The binder covers a mixed surface on an archaeal metallopeptidase domain-containing protein: glycine-rich loops studded with hydrophobic side chains, flanked by polar helices on one side and by strands and a further loop on the other. All structures and binding effects described here are computed, and none is measured.

Target sequence: MDLDELKKEMPDIFEKVKRDVEKTIYRHRAGLSLGLVEMGISGRGFIGGMFFSGGTMILMNSTALRVLMTKKEMNDEIVLAYVYHNLLHEYIHSLGFLNERDCRQYTNYVTKEVITDETHPARVMAARGIGAYFPEIIYAPPDYQMQKYLKIERVENFDKSSTTYYS

Starting binder sequence: RREAAEQLRRLAAELETRLAERGLDSPEARRLLRGAVRHMVDVYEDYEEDPDPSSGNVVFMSLEEFFDTFRRVVVRLIEDQVEDDERRR

Predicted starting complex, target first:
Amino acid sequence: MDLDELKKEMPDIFEKVKRDVEKTIYRHRAGLSLGLVEMGISGRGFIGGMFFSGGTMILMNSTALRVLMTKKEMNDEIVLAYVYHNLLHEYIHSLGFLNERDCRQYTNYVTKEVITDETHPARVMAARGIGAYFPEIIYAPPDYQMQKYLKIERVENFDKSSTTYYS
Amino acid sequence: RREAAEQLRRLAAELETRLAERGLDSPEARRLLRGAVRHMVDVYEDYEEDPDPSSGNVVFMSLEEFFDTFRRVVVRLIEDQVEDDERRR
Repeated sequence: MDLDELKKEMPDIFEKVKRDVEKTIYRHRAGLSLGLVEMGISGRGFIGGMFFSGGTMILMNSTALRVLMTKKEMNDEIVLAYVYHNLLHEYIHSLGFLNERDCRQYTNYVTKEVITDETHPARVMAARGIGAYFPEIIYAPPDYQMQKYLKIERVENFDKSSTTYYS
Repeated sequence: RREAAEQLRRLAAELETRLAERGLDSPEARRLLRGAVRHMVDVYEDYEEDPDPSSGNVVFMSLEEFFDTFRRVVVRLIEDQVEDDERRR
């Protein structure tokens, strides 16, 4: 699966995130968009994603996605679980859980309630962090550094269920 | 010791000044900046409490690397908002 194919899956993954959150902690919201940004990977680390309480856009680090998808030992299930985890984490921020510790705890709770297999990659990421599947990235080559001129690439058809209201 | 909190306040003030110099200081931009600064503080405080590189949604970064990344993303987000408004004219 390449990045263009993955982007087409992201809206459906996000709809699952919203259903899972509503089912487990009885919260939901609308009006979100998703932007991909090449935030880079330093030789030691990276940021997976961001959401700022003053905005409506979830941001995801597409550099990390591209690196994850190029590794032989990574498969589509791990990539999809990574996207699920990132969207879940940022969506929980968007619901007003701004504290990172609380956000991680809610992320883990939701994931445990909806995925019973503790070896599922999404369970592992929720318990141990997104770095659980990225040990190689700590030594990533320089071409994964953050670009001088950042660009936000919006994902089409995001947050679809929230636009079904008639007015 | 006046470590992260003072550095965060200094970085936020510098960023706000630079955005204002570029005319990027609308109420919407200020709201985004305040939210971004709050998020930066929360992420770093969480990292200090649990510095495991595989923990959370940030994989090990120095304070300087983290804030440089955050700063540039926040500026781009604010610029993108202004560009969208101009295109709607």

In the starting design, which is the initial running best, binder helix 2 runs from target G54 and F52 to E100 and R104. The following loop pairs with the backbone of target G45, F46 and G48, and helix 3 lies over target I47, M50, M146 and I152.

What happens to predicted binding with D46->E and D80->Y is that it stays about level. In helix 2, binder E46 gives up the salt bridge to target R104 and hydrogen-bonds to the backbone of E100 and R101. In helix 3, Y80 trades a salt bridge with target R154 for contact with M57, still touching I152. The gains may offset the lost charge pairs, and neither mutation is kept.

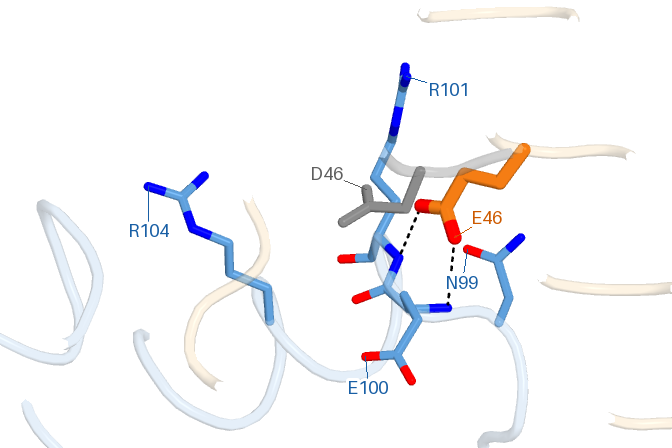
D46->E beside target N99, E100, R101 and R104, with the old side chain gray, the new one orange and target residues blue. The close-ups each come from a single predicted structure, whose polar contacts are dashed; the description keeps to bonds found in a majority of the models.

The D42->S, R72->M mutant should bind the target much as the running best does. Shortening binder residue 42 in helix 2 leaves it only grazing target N99. In helix 3, M72 keeps contact with target M146 and lies against K148, but loses arginine's hydrogen bonds to the Q147 and K148 backbone. Those bonds appear dispensable, though the starting design stays in place.

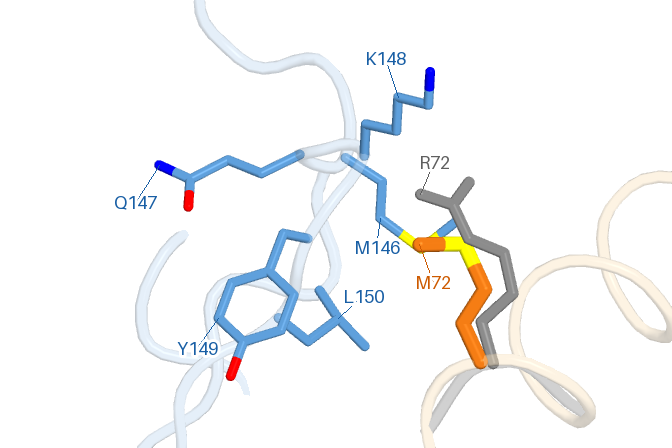
R72->M with target residues M146 to L150.

For binding to the target, R31->E with L32->P is predicted to be harmful. Both binder positions, in helix 2, originally rest against target G54. E31 makes no lasting contact, and P32 only brushes target F52 and S53. Proline also lacks the backbone NH that a helix needs, so local distortion may add to the loss of packing.

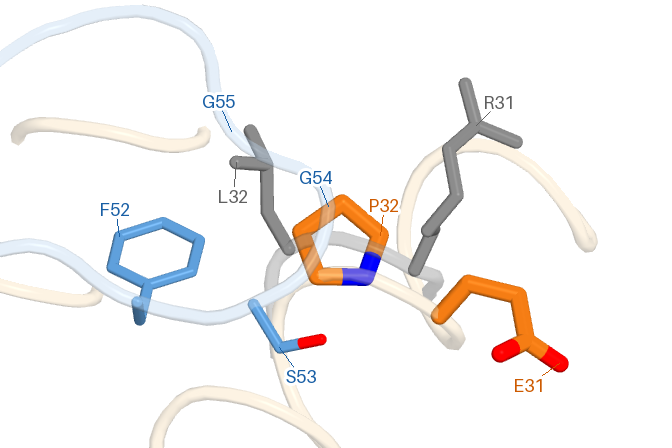
L32->P and R31->E near target F52, S53, G54 and G55.

For A36->I with S55->E, the computed call is weaker binding. Binder I36 in helix 2 meets target F52 as alanine did, and loop residue 55 remains marginal, forming no salt bridge with nearby target R128. Helix 3 loses its contacts with target M146 and gains others at M39 and L150. A bulkier residue 36 may shift the binder, but the contacts do not settle the cause.

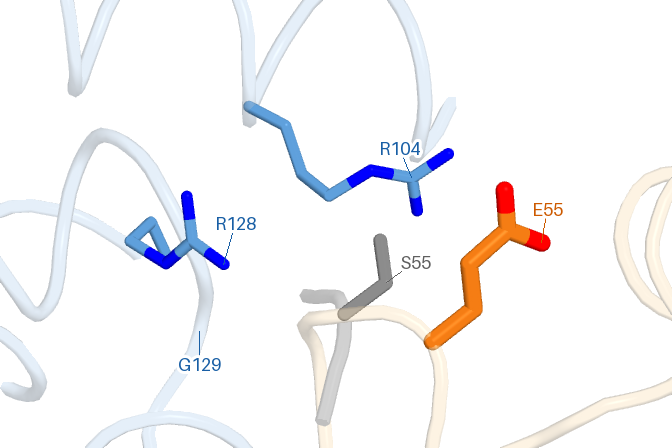
S55->E near target R104, R128 and G129.

According to the prediction, A36->G with H39->R makes the binder no better or worse at holding the target. Binder G36 nearly loses touch with target F52. One turn along helix 2, R39 also leaves that ring, but forms salt bridges with target E90 and E100 and a hydrogen bond to the F51 backbone. Arginine suits this acidic patch and may compensate for the lost packing. The pair is not retained.

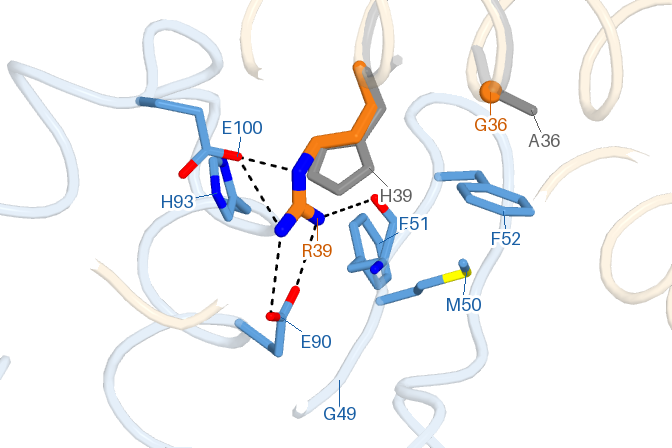
H39->R and A36->G with target F51, F52, E90, H93 and E100.

With L32->W and R72->Y, binding is expected to go down. Binder W32 leaves target G54 and only skims F52 and G55. Y72 hydrogen-bonds to the backbone of target L150 but loses arginine's contacts with M146, Q147 and K148. Since methionine at 72 is tolerated while still touching M146, that packing may matter more than the hydrogen bonds, though the tryptophan could equally be responsible.

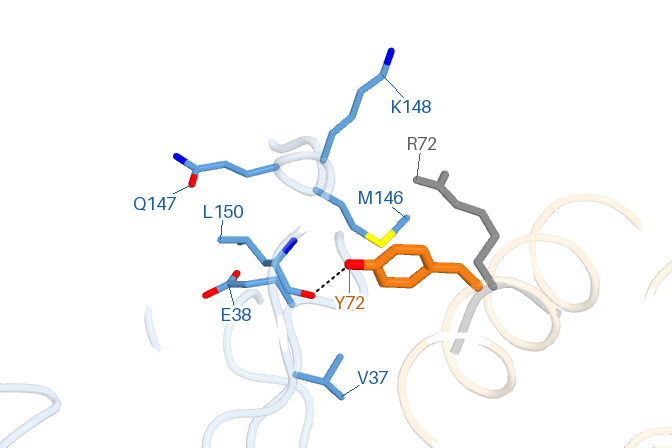
R72->Y with target M146, Q147, K148 and L150.

The R31->L, F70->M mutant should bind the target more avidly than the running best. Binder L31 lies against target G54 as arginine did, M70 in helix 3 keeps the contacts with target M50 and F52, and binder L32 now reaches F52. Leucine offers a compact nonpolar surface to the exposed glycine, and flexible methionine may fit its neighbors better than a rigid ring. Neither can be credited alone, and both are carried into the new running best.

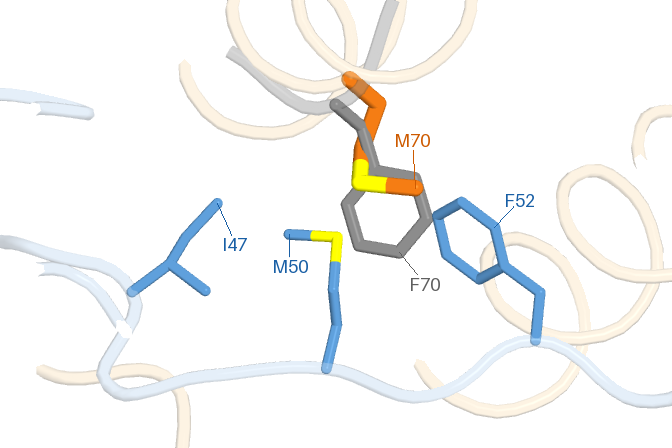
F70->M against target I47, M50 and F52.

For binding to the target, F66->I with D80->V is predicted to be inconsequential. Binder I66 in helix 3 still covers target I47, suggesting that an aromatic ring is unnecessary there. V80 loses the salt bridge to target R154 and hardly reaches I152, so this short hydrophobic residue seems to offer little in exchange. The running best is unchanged.

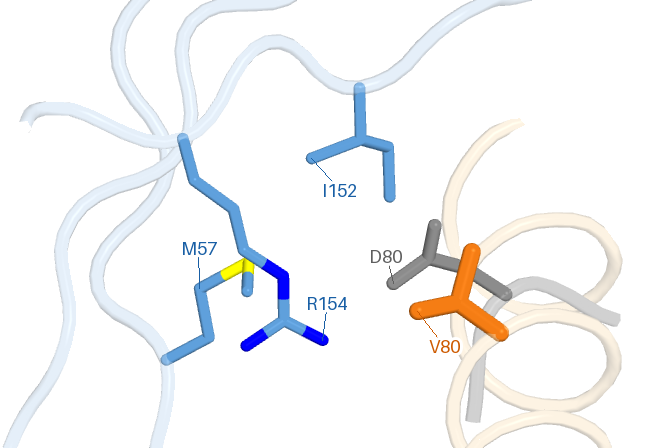
D80->V near target M57, I152 and R154.

The predicted call on A36->T with R76->H is a weaker complex. Binder T36 still meets target F52, but binder L32 no longer does. In helix 3, H76 moves the backbone hydrogen bond from target L150 to K148 and touches Y149 in place of I152. Threonine, like isoleucine, is β-branched and less suited to a helix than alanine, which could explain both declines, although neither is tested alone.

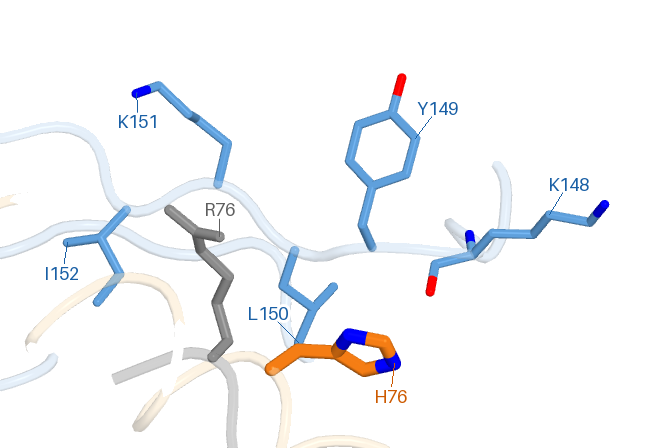
R76->H with target residues K148 to I152.

According to the prediction, A36->G with D80->G makes the binder much worse at holding the target. Binder G36 again scarcely meets target F52, and G80 loses both I152 and the R154 salt bridge. Binder L31 and M61 also part from target G54 and I47. Glycine removes packing and loosens helices. Its earlier tolerance at 36 suggests that the damage comes from position 80, from the combination, or from lacking the support of binder R39.

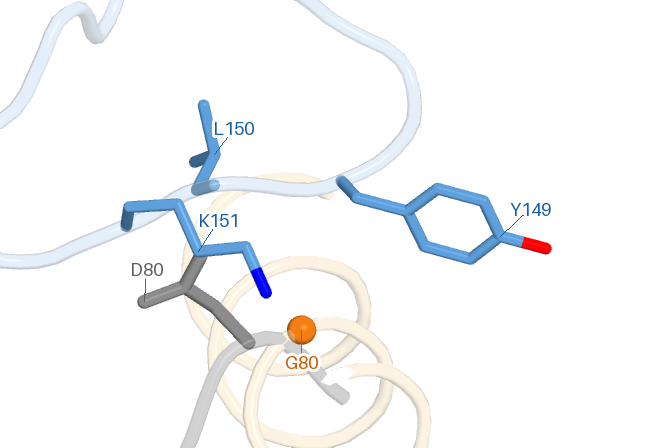
D80->G near target Y149, L150 and K151, with the old binder laid onto the new pose.

What happens to modelled binding with L32->N and G35->R is that it falls sharply. Binder N32 loses target F52 and finds no stable partner. R35, in helix 2, leans on target S53, which glycine only grazed, while binder L31 and R38 lose target G54 and L98. Polar asparagine is a poor match for a phenyl ring, and a long side chain at 35 may push the helix away.

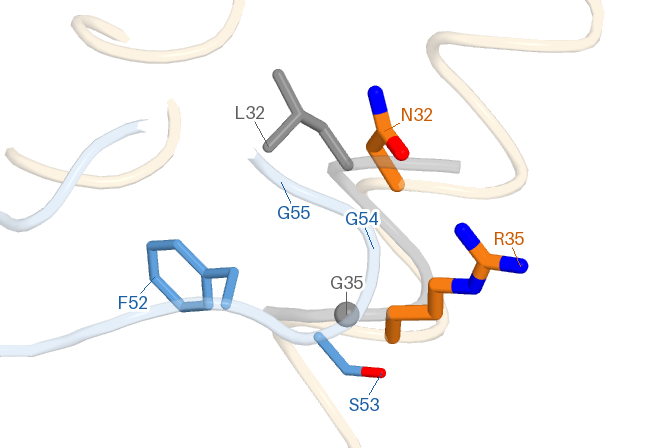
G35->R and L32->N near target F52, S53, G54 and G55.

The L32->F, S54->L mutant should bind far less avidly than the running best. Binder F32 touches target F52 and G55. In the loop, L54 makes a backbone hydrogen bond with target G129 and meets G131, where serine had only faint contacts. These local gains do not explain the decline, but binder L31 and R38 again lose target G54 and L98, hinting that the larger ring displaces helix 2.

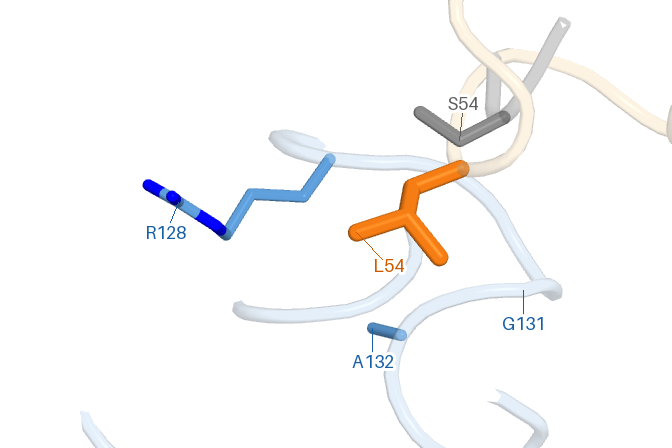
S54->L near target R128, G131 and A132.

For binding to the target, L31->H with L32->F is predicted to be very harmful. Binder H31 does not hold target G54, while F32 again reaches F52 and G55. Binder R38 leaves target L98, and binder D42 comes near the like charge of target E100. Phenylalanine at 32 is shared with the previous mutant, making it the likelier culprit, though histidine may contribute.

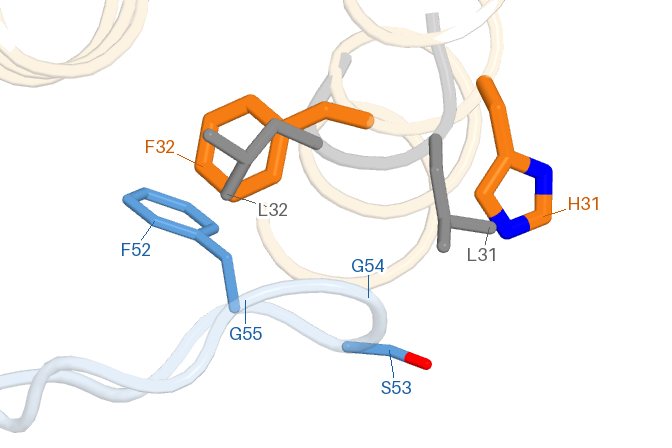
L32->F and L31->H near target F52, S53, G54 and G55.

For F60->A with D80->L, the computed call is stronger binding. In the binder loop, A60 largely gives up the contacts with target R44 and G45. L80 exchanges the R154 salt bridge for packing across target L150, K151 and I152, while binder V73 gains target M146 and L150 and binder L77 gains V37. Leucine reaches further than valine, is less bulky than tyrosine and favors a helix, so it plausibly seats helix 3 better, although its effect is not isolated. Both mutations enter the running best.

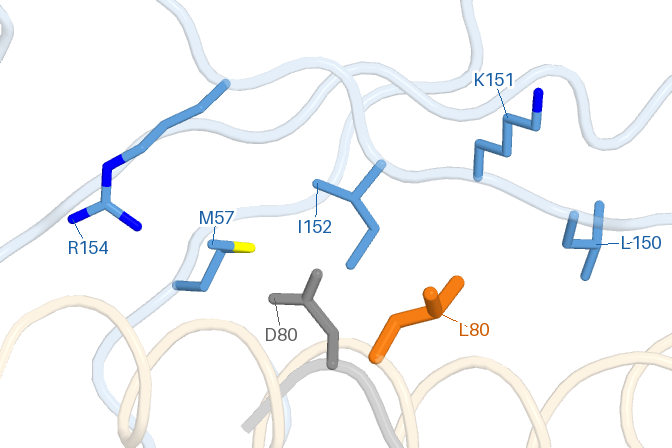
D80->L with target M57, L150, K151, I152 and R154.

According to the prediction, G56->L with N57->L makes the binder far worse at holding the target, and no reliable bound arrangement emerges. In the running best, binder loop residue G56 has little target contact, but N57 pairs with the backbone of target G48, hydrogen-bonds to N86 and E90, and rests against H89 and I130. A leucine side chain cannot form those hydrogen bonds, and replacing glycine may restrict the loop's shape. Either could account for the loss.

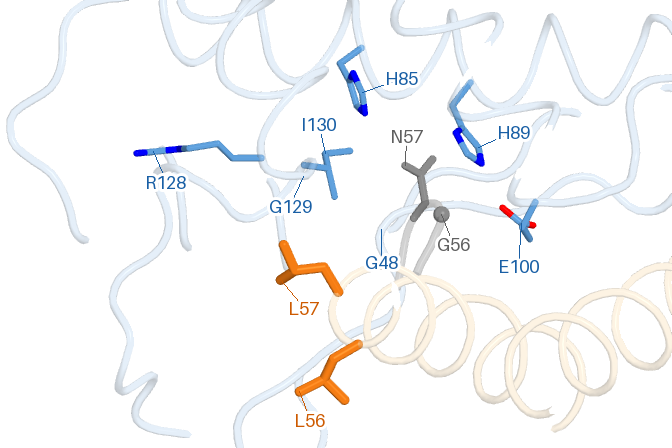
N57->L and G56->L near target G48, H89 and I130, with the mutant laid onto the earlier design's pose.

The best design overall carries R31->L, F60->A, F70->M and D80->L. It is predicted to bind far better than the starting design, with a confidently modelled interface.

Final binder sequence: RREAAEQLRRLAAELETRLAERGLDSPEARLLLRGAVRHMVDVYEDYEEDPDPSSGNVVAMSLEEFFDTMRRVVVRLIELQVEDDERRR

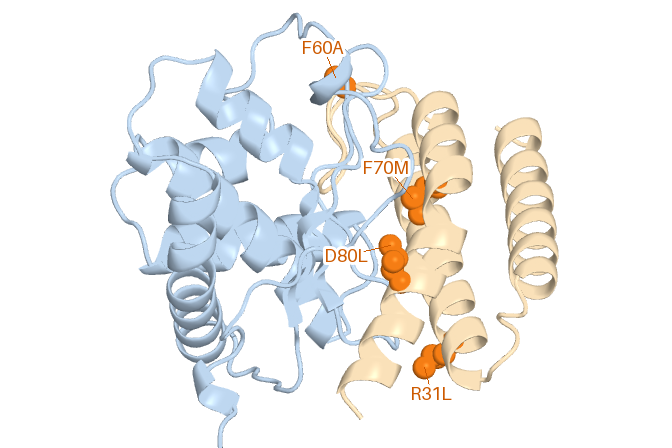
The final complex, with the target pale blue, the binder pale orange and side chains that differ from the start as orange spheres.

The predictions favor a binder with a polar loop anchor between two closely fitted helices. In the loop, they favor keeping G56 and N57, the latter bonded to target G48, N86 and E90, with binder V59 and M61 against target F46. In helix 2, they favor leucine at 31 over target G54, leucine at 32, and small residues at 35 and 36 beside target F52, while binder D46 and E49 pair with target R104 and R101. In helix 3, they favor nonpolar side chains at 66, 70, 73, 77 and 80, covering target I47, M50, M146, F52 and L150 to I152, with R76 bonded to the backbone of target L150. Because all mutations come in pairs, individual preferences remain inferences. On that basis, the changes to avoid are aromatic, polar or proline residues at 32, β-branching at 36, glycine at 80, and leucines at 56 and 57.